The starting design is a 94-residue helical minibinder that lays its second helix across a response regulatory domain-containing protein from Actinomycetota.

Target: MPAGCPRCDPGHMLRCMIVDDSSYFLNAARCLLEGEGIMVVSVASDSAQALQQATQLRPDIALVDIDLGSESGLELAERLRHEAGPSPPPVILISSHAEDEYADLIVASPALGFLAKTALSSGAIHDLLARRDDGHRDAPVTEPPER

Starting design: SRREELKRESREEVKEAYEELIEKVREMGNPDGKPKTEKEFEDIYDQYSLEFKAFLRERGKRGESREVLDAMGDVFDEYMEQFARDFRERMRRQ

Here is the predicted structure of the unmutated complex.
Amino acid sequence: MPAGCPRCDPGHMLRCMIVDDSSYFLNAARCLLEGEGIMVVSVASDSAQALQQATQLRPDIALVDIDLGSESGLELAERLRHEAGPSPPPVILISSHAEDEYADLIVASPALGFLAKTALSSGAIHDLLARRDDGHRDAPVTEPPER
Amino acid sequence: SRREELKRESREEVKEAYEELIEKVREMGNPDGKPKTEKEFEDIYDQYSLEFKAFLRERGKRGESREVLDAMGDVFDEYMEQFARDFRERMRRQ
């Protein structure tokens, strides 16, 4: 397997950026993912920060909340694809709500997939990355716990 | 059953985690420990779900059995389901 590829090099830590307007969620997600072996190289609370940091830090993946307050994470996913340099990070959309509330919009977006925030895990992220490499878009990820 | 015994044995520790949730809601300006808006509820629910998941992972790294971790998860889910039901009932009464 080629060295330096996060999917091909078992010693390489996946480098993740998280975009969410909740500081509580950002702190909890960082703690969880870093405890599971994903390096959170940046957090951002709006699209301008996210675009700047994606360009500068070149993360392997971006987790983007669909609801960024007054901004749309669906729109940010489009902007990252076009504005974050020659090798933009793949995007996983995240939400407090179930995927079926956004199904048509997610399909239309360039995002790799979707995760409910309560289903966030290193395993879920790696599963979505593996599906991209296979060229399939399988069934949506599991629904969040009942609220 | 074995699962129910493990849930009973886990209850005190999981109750402490749930009480920490309630205290964080109080710190958000809700002295009765109850979120007042959908946004507050969603933020706390998501935060605590992830924090408890991280807590279970650390226990697993220290050698705790999968059976105990699953039982602890079940107990936490029961508390979080009650937290969500209480919130939704309050919103209906408004």
């Amino acid at each position: 397997m080629p060295a330096g590829c996060p999917r091909c090099d078992p010693g390489h830590m996946l480098r993740c950026m998280i975009v969410d307007d909740s500081s509580y969620f950002l702190n909890a997600a960082r703690c969880l993912l870093e405890g599971e072996g994903i390096m959170v190289v940046s957090v951002a609370s709006d699209s301008a920060q996210a675009l700047q940091q994606a360009t500068q830090l070149r993360p392997d993946i971006a987790l983007v909340d669909i609801d960024l307050g007054s901004e749309s994470g669906l729109e940010l996913a489009e902007r990252l694809r076009h504005e974050a340099g020659p090798s933009p990070p793949p995007v996983i959309l995240i939400s407090s709500h179930a995927e079926d509330e956004y199904a048509d919009l997610i399909v239309a977006s360039p995002a790799l997939g979707f995760l409910a925030k309560t289903a966030l895990s290193s395993g879920a992220i790696h599963d979505l990355l593996a599906r991209r490499d296979d060229g399939h878009r399988d069934a949506p990820v599991t629904e969040p716990p009942e609220r | 059953s074995r699962r129910e015994e493990l849930k009973r044995e886990s209850r005190e520790e999981v109750k402490e985690a749930y009480e920490e949730l309630i205290e964080k809601v109080r710190e958000m300006g809700n002295p009765d420990g109850k979120p007042k808006t959908e946004k507050e509820f969603e933020d706390i629910y998501d935060q605590y779900s992830l924090e408890f998941k991280a807590f279970l992972r650390e226990r697993g790294k220290r050698g705790e059995s999968r059976e105990v971790l699953d039982a602890m998860g079940d107990v936490f889910d029961e508390y979080m389901e009650q937290f969500a039901r209480d919130f939704r009932e309050r919103m209906r009464r408004q």

At one end of helix 2, Lys39 pairs with target Asp21 and Glu42 hydrogen-bonds to target His97. In the middle, Gln47 and Leu50 cover a largely nonpolar patch formed by target Tyr24, Phe25, Ala28, Ala29 and Leu120. Farther along, Lys53 reaches the backbone of target Thr118 and Leu120, and Arg57 forms a salt bridge with target Glu36. All structures and binding changes here are computed predictions, not measurements. Each substitution is made in, and compared with, the best design so far, called the reference.

## Round 1: D46V

Binder Asp46, on helix 2, hydrogen-bonds to target Ser96 and rests against Lys117. D46V is expected to improve binding and is carried forward. Valine gives up the hydrogen bond but keeps both neighbours and reaches target Phe25, while binder Glu42 now bonds to Ser96. A nonpolar group probably suits a site beside an aromatic ring better than a carboxylate does.

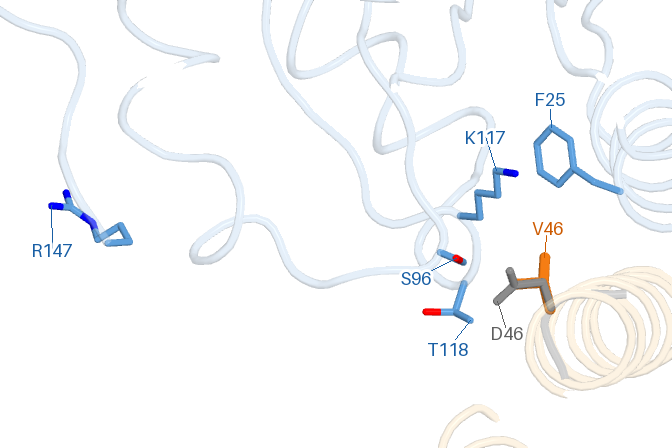
D46V, with the old side chain gray, the new one orange, and target residues including Phe25, Ser96 and Lys117 blue. Here and below, any dashes link polar atoms that lie close in one sampled model; the description keeps to bonds found in a majority of the models.

## Round 2: D43T

Binder Asp43, a turn earlier, hydrogen-bonds to target Ser22 and lies against Tyr24. The D43T variant's predicted affinity is seemingly lower than the reference's, so aspartate stays. Threonine only grazes Ser22, and the lost hydrogen bond and ring contact are the likely cost.

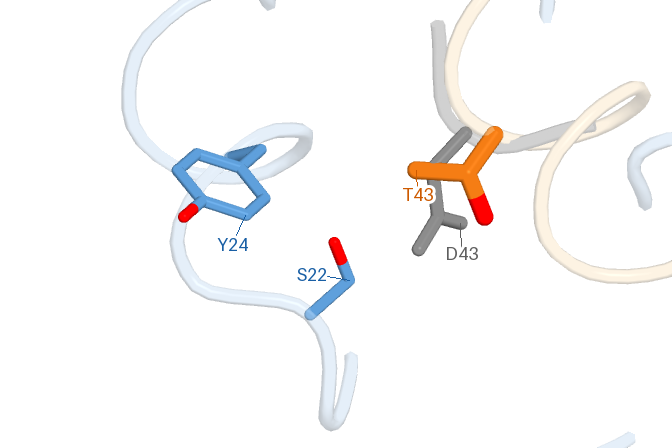
D43T beside target Ser22 and Tyr24.

## Round 3: V46T

Binder Val46 sits among target Phe25, Ser96 and Lys117. The modelled interface after V46T is plausibly less stable, and valine is retained. Threonine still meets Phe25 and Lys117, but not Ser96. Since the side chains are nearly the same shape, the result suggests that this site prefers a methyl to a hydroxyl.

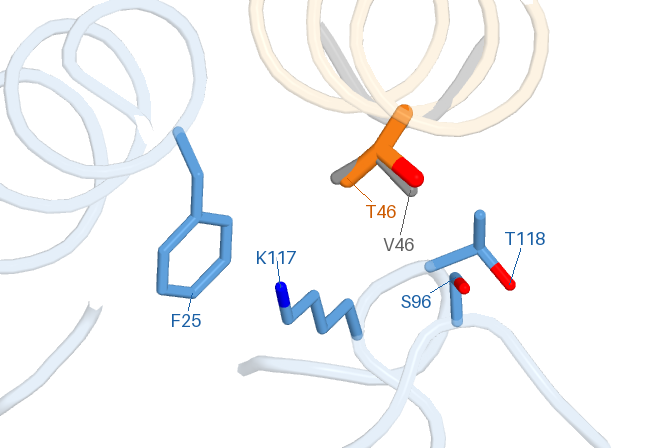
V46T with target Phe25, Ser96, Lys117 and Thr118.

## Round 4: V46F

V46F puts an aromatic ring where the same valine meets target Phe25, Ser96 and Lys117. The variant shows greatly reduced predicted binding and is dropped. It cannot be placed reliably on the target, so there are no new contacts to interpret. The ring may simply be too large for the space.

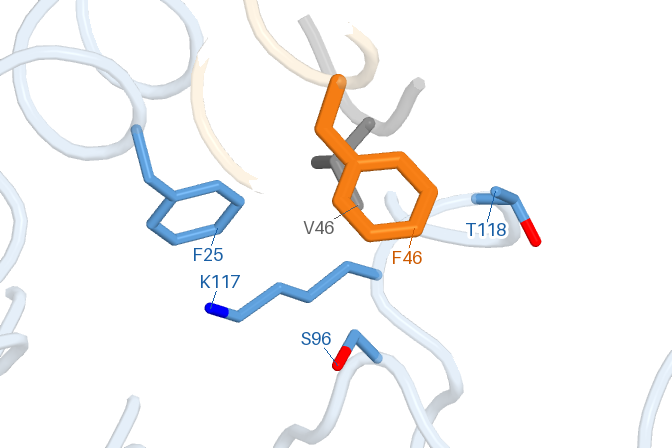
V46F with target Phe25, Ser96, Lys117 and Thr118.

## Round 5: A54V

Binder Ala54, late in helix 2, just brushes target Leu32. A54V is expected to strengthen binding and joins the reference. Valine settles against both Cys31 and Leu32 of the target, apparently covering hydrophobic surface that alanine is too short to reach.

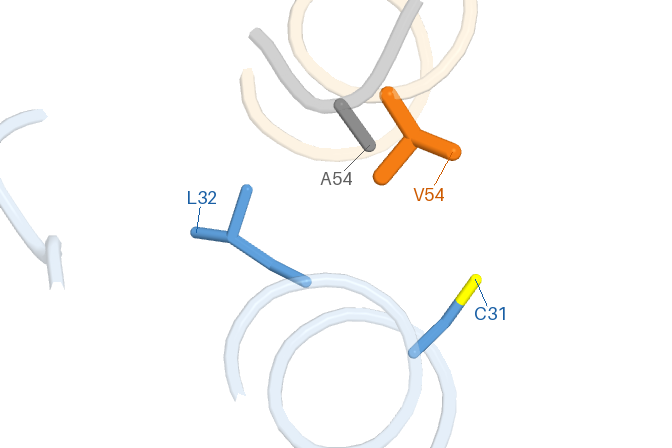
A54V facing target Cys31 and Leu32.

## Round 6: S49V

Binder Ser49, midway along helix 2, touches Thr118 in a target loop. The S49V variant's computed affinity seems higher, and it becomes the reference. Valine has the same partner, so the contacts alone do not explain the gain. It may offer a better nonpolar match for the threonine's methyl group.

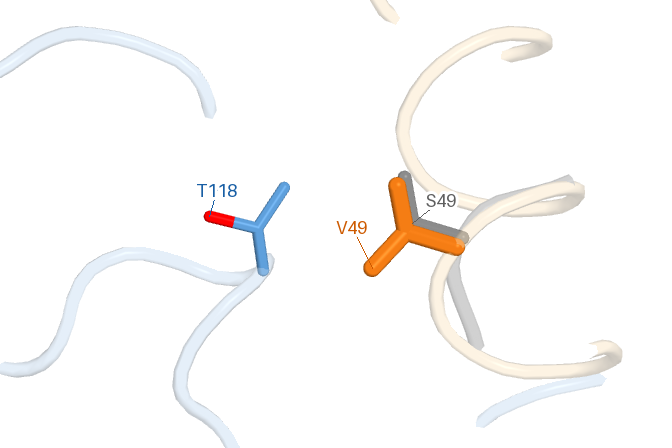
S49V next to target Thr118.

## Round 7: D43Y

D43Y replaces the binder aspartate that bonds to target Ser22 and touches Tyr24. The predicted interface is plausibly much less stable, so Asp43 remains. Tyrosine contacts both residues and hydrogen-bonds to target Asp21, but the Ser22 bond disappears. Binder Lys39 also loses its salt bridge to Asp21, and binder Val25 and Ile44 leave Tyr24. The bulky ring seems to disrupt more than it contributes.

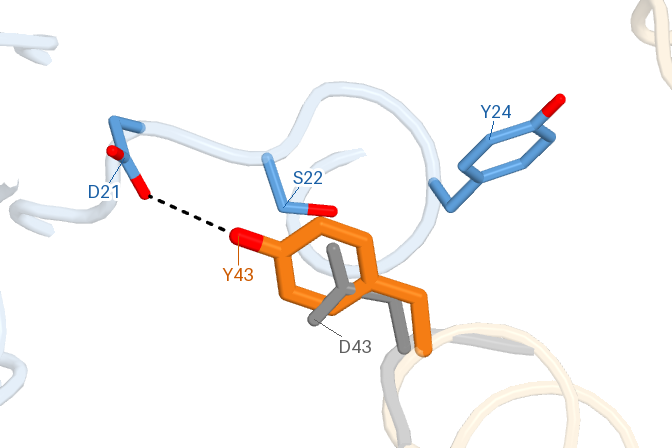
D43Y among target Asp21, Ser22 and Tyr24.

## Round 8: E51L

Binder Glu51, on helix 2, lies against target Ala28. The E51L variant shows improved binding in the prediction and is kept. Leucine holds that contact and extends to target Cys31. Neither residue offers a countercharge for glutamate, which is probably why a hydrocarbon side chain does better.

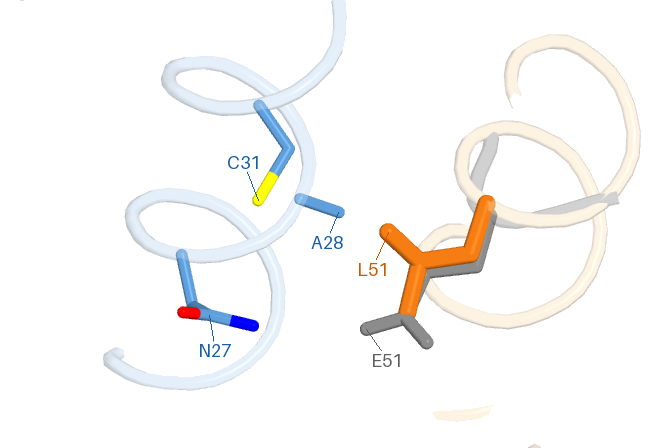
E51L near target Asn27, Ala28 and Cys31.

## Round 9: R57Q

Binder Arg57, toward the end of helix 2, forms a salt bridge with target Glu36, touches Gly35 and bonds to the Leu32 backbone. R57Q is expected to weaken binding and is set aside. Glutamine still hydrogen-bonds to Glu36, but a neutral amide is apparently a poor replacement for the charge pair. Farther away, binder Glu40 loses its bond to target Tyr24.

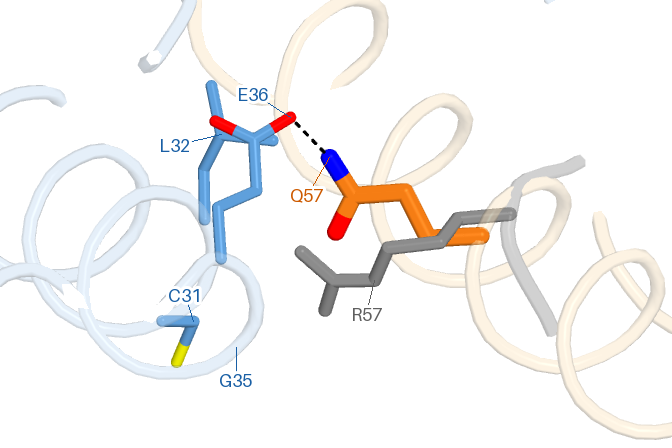
R57Q with target Leu32, Gly35 and Glu36.

## Round 10: R66D

Binder Arg66, on helix 3, makes only glancing contact with target Arg147. Predicted affinity after R66D seems about the same, and the reference stands. Aspartate finds no consistent partner on the target, so this position is probably too peripheral for a charge reversal to matter.

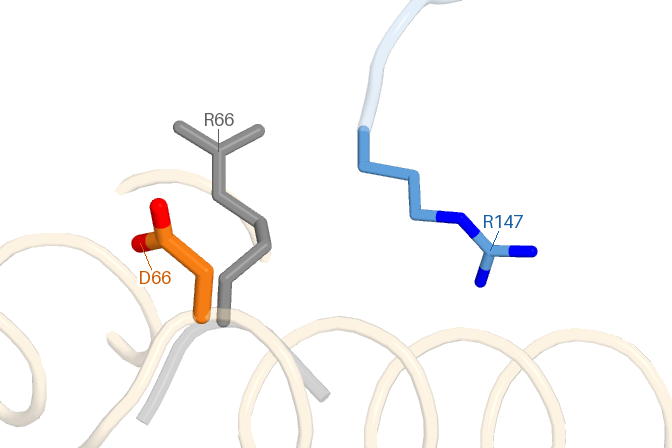
R66D and target Arg147.

## Round 11: R57L

R57L puts a nonpolar residue in place of the binder arginine paired with target Glu36. The resulting interface is plausibly less stable in the model, so arginine stays. Leucine touches target Gly35 and Glu36 without a salt bridge, and contacts shift elsewhere, including loss of the pairing between binder Lys39 and target Asp21. As with glutamine, the missing positive charge is a likely cause.

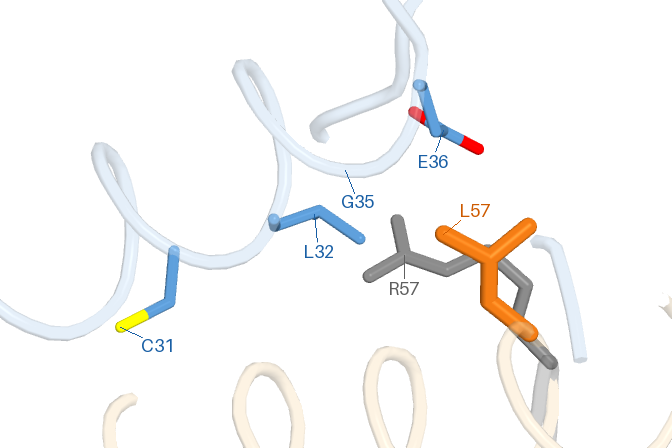
R57L with target Leu32, Gly35 and Glu36.

## Round 12: Q47M

Binder Gln47, central in helix 2, lies across target Tyr24 and Ala28. The Q47M variant shows stronger predicted binding and becomes the reference. Methionine has the same partners, so the gain presumably comes from its chemistry: a flexible thioether suits a ring and a methyl group, and costs less to remove from water than an amide.

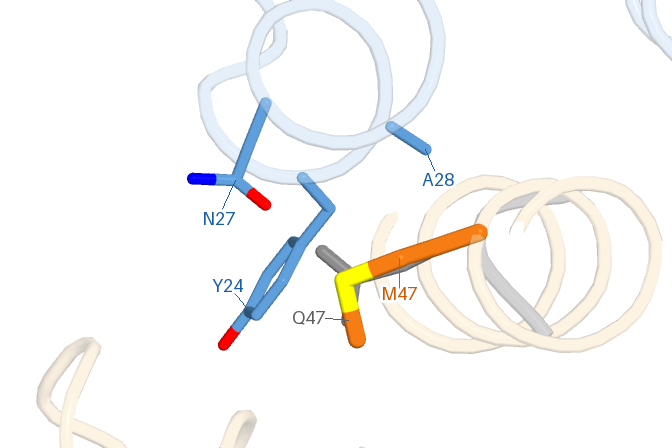
Q47M beside target Tyr24, Asn27 and Ala28.

## Round 13: R57K

In the current reference, binder Arg57 still touches target Gly35 and pairs with Glu36. R57K is expected to leave binding about as it is, and is not adopted. Lysine loses the Gly35 contact but preserves the salt bridge. Together with glutamine and leucine, this suggests that the charge matters more than arginine's particular shape.

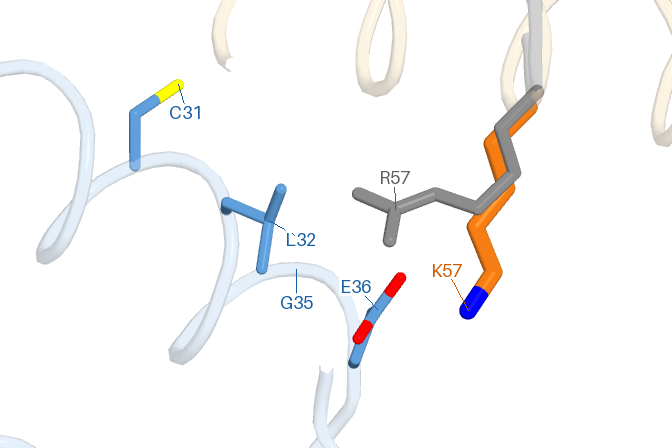
R57K with target Leu32, Gly35 and Glu36.

## Round 14: E42K

Binder Glu42, early in helix 2, hydrogen-bonds to Ser96 and His97 in a target loop. The E42K variant's modelled affinity is seemingly unchanged, so glutamate remains. Lysine lets go of Ser96 but bonds to His97 and lies along it. The loop appears to accept a long polar side chain of either charge.

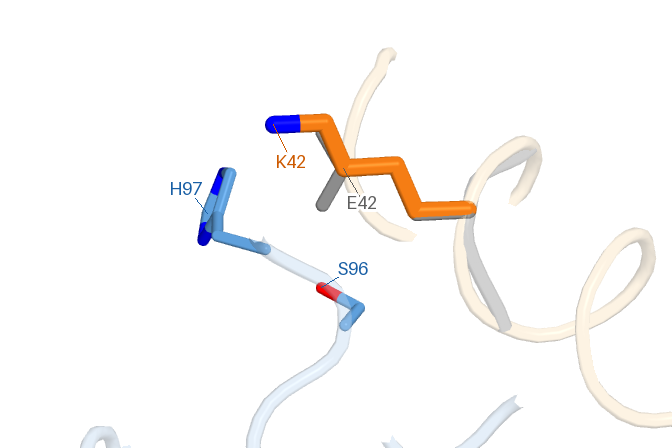
E42K facing target Ser96 and His97.

## Round 15: N30F

Binder Asn30, in the loop between helices 1 and 2, is in marginal contact with target Tyr24. The N30F variant shows sharply reduced predicted binding and is discarded. Phenylalanine does engage Tyr24, but binder Val25 loses its contact with that ring and binder Glu40 its hydrogen bond. The new side chain may displace better partners or distort the loop.

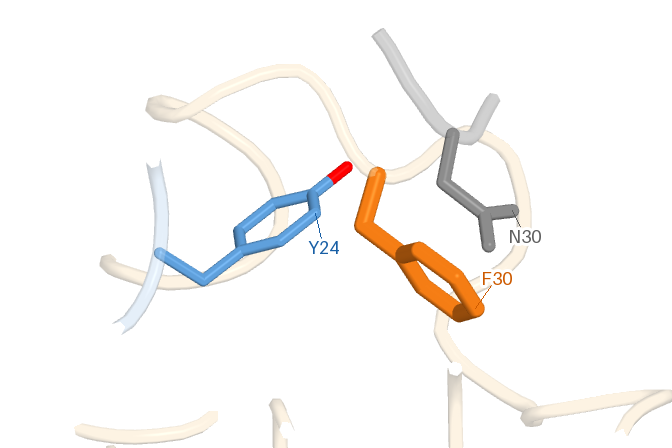
N30F next to target Tyr24.

## What the target wants

The best design overall is D46V/Q47M/S49V/E51L/A54V. It is predicted to bind far better than the start, with a confidently modelled interface.

Final design: SRREELKRESREEVKEAYEELIEKVREMGNPDGKPKTEKEFEDIYVMYVLLFKVFLRERGKRGESREVLDAMGDVFDEYMEQFARDFRERMRRQ

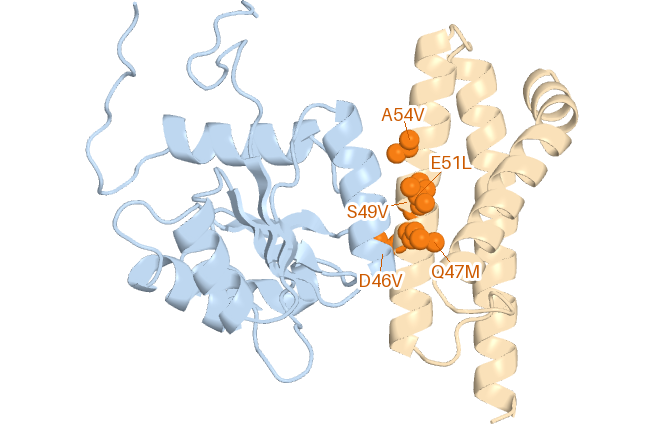
The final complex, with the target pale blue, the binder pale orange and side chains that differ from the start as orange spheres.

The predictions favor a nonpolar face along the middle of binder helix 2. Val46 and Leu50 meet target Phe25, Met47 covers target Tyr24 and Ala28, Val49 rests on target Thr118, and Leu51 and Val54 extend the patch toward target Cys31 and Leu32. Position 46 does best with a compact hydrophobic side chain: polar residues fare worse, and phenylalanine far worse.

Around that face, they favor specific polar partners: aspartate at binder position 43 for target Ser22, and arginine or lysine at 57 for target Glu36. Binder Lys39 and Lys53 also make polar contacts, though neither is varied here, while positions 42 and 66 tolerate charge reversal. The predictions argue against neutral residues at 57 and against aromatic rings at 30 or 43, where target Tyr24 is already surrounded by binder Val25, Met28, Glu40 and Ile44, and added bulk appears to cost existing contacts.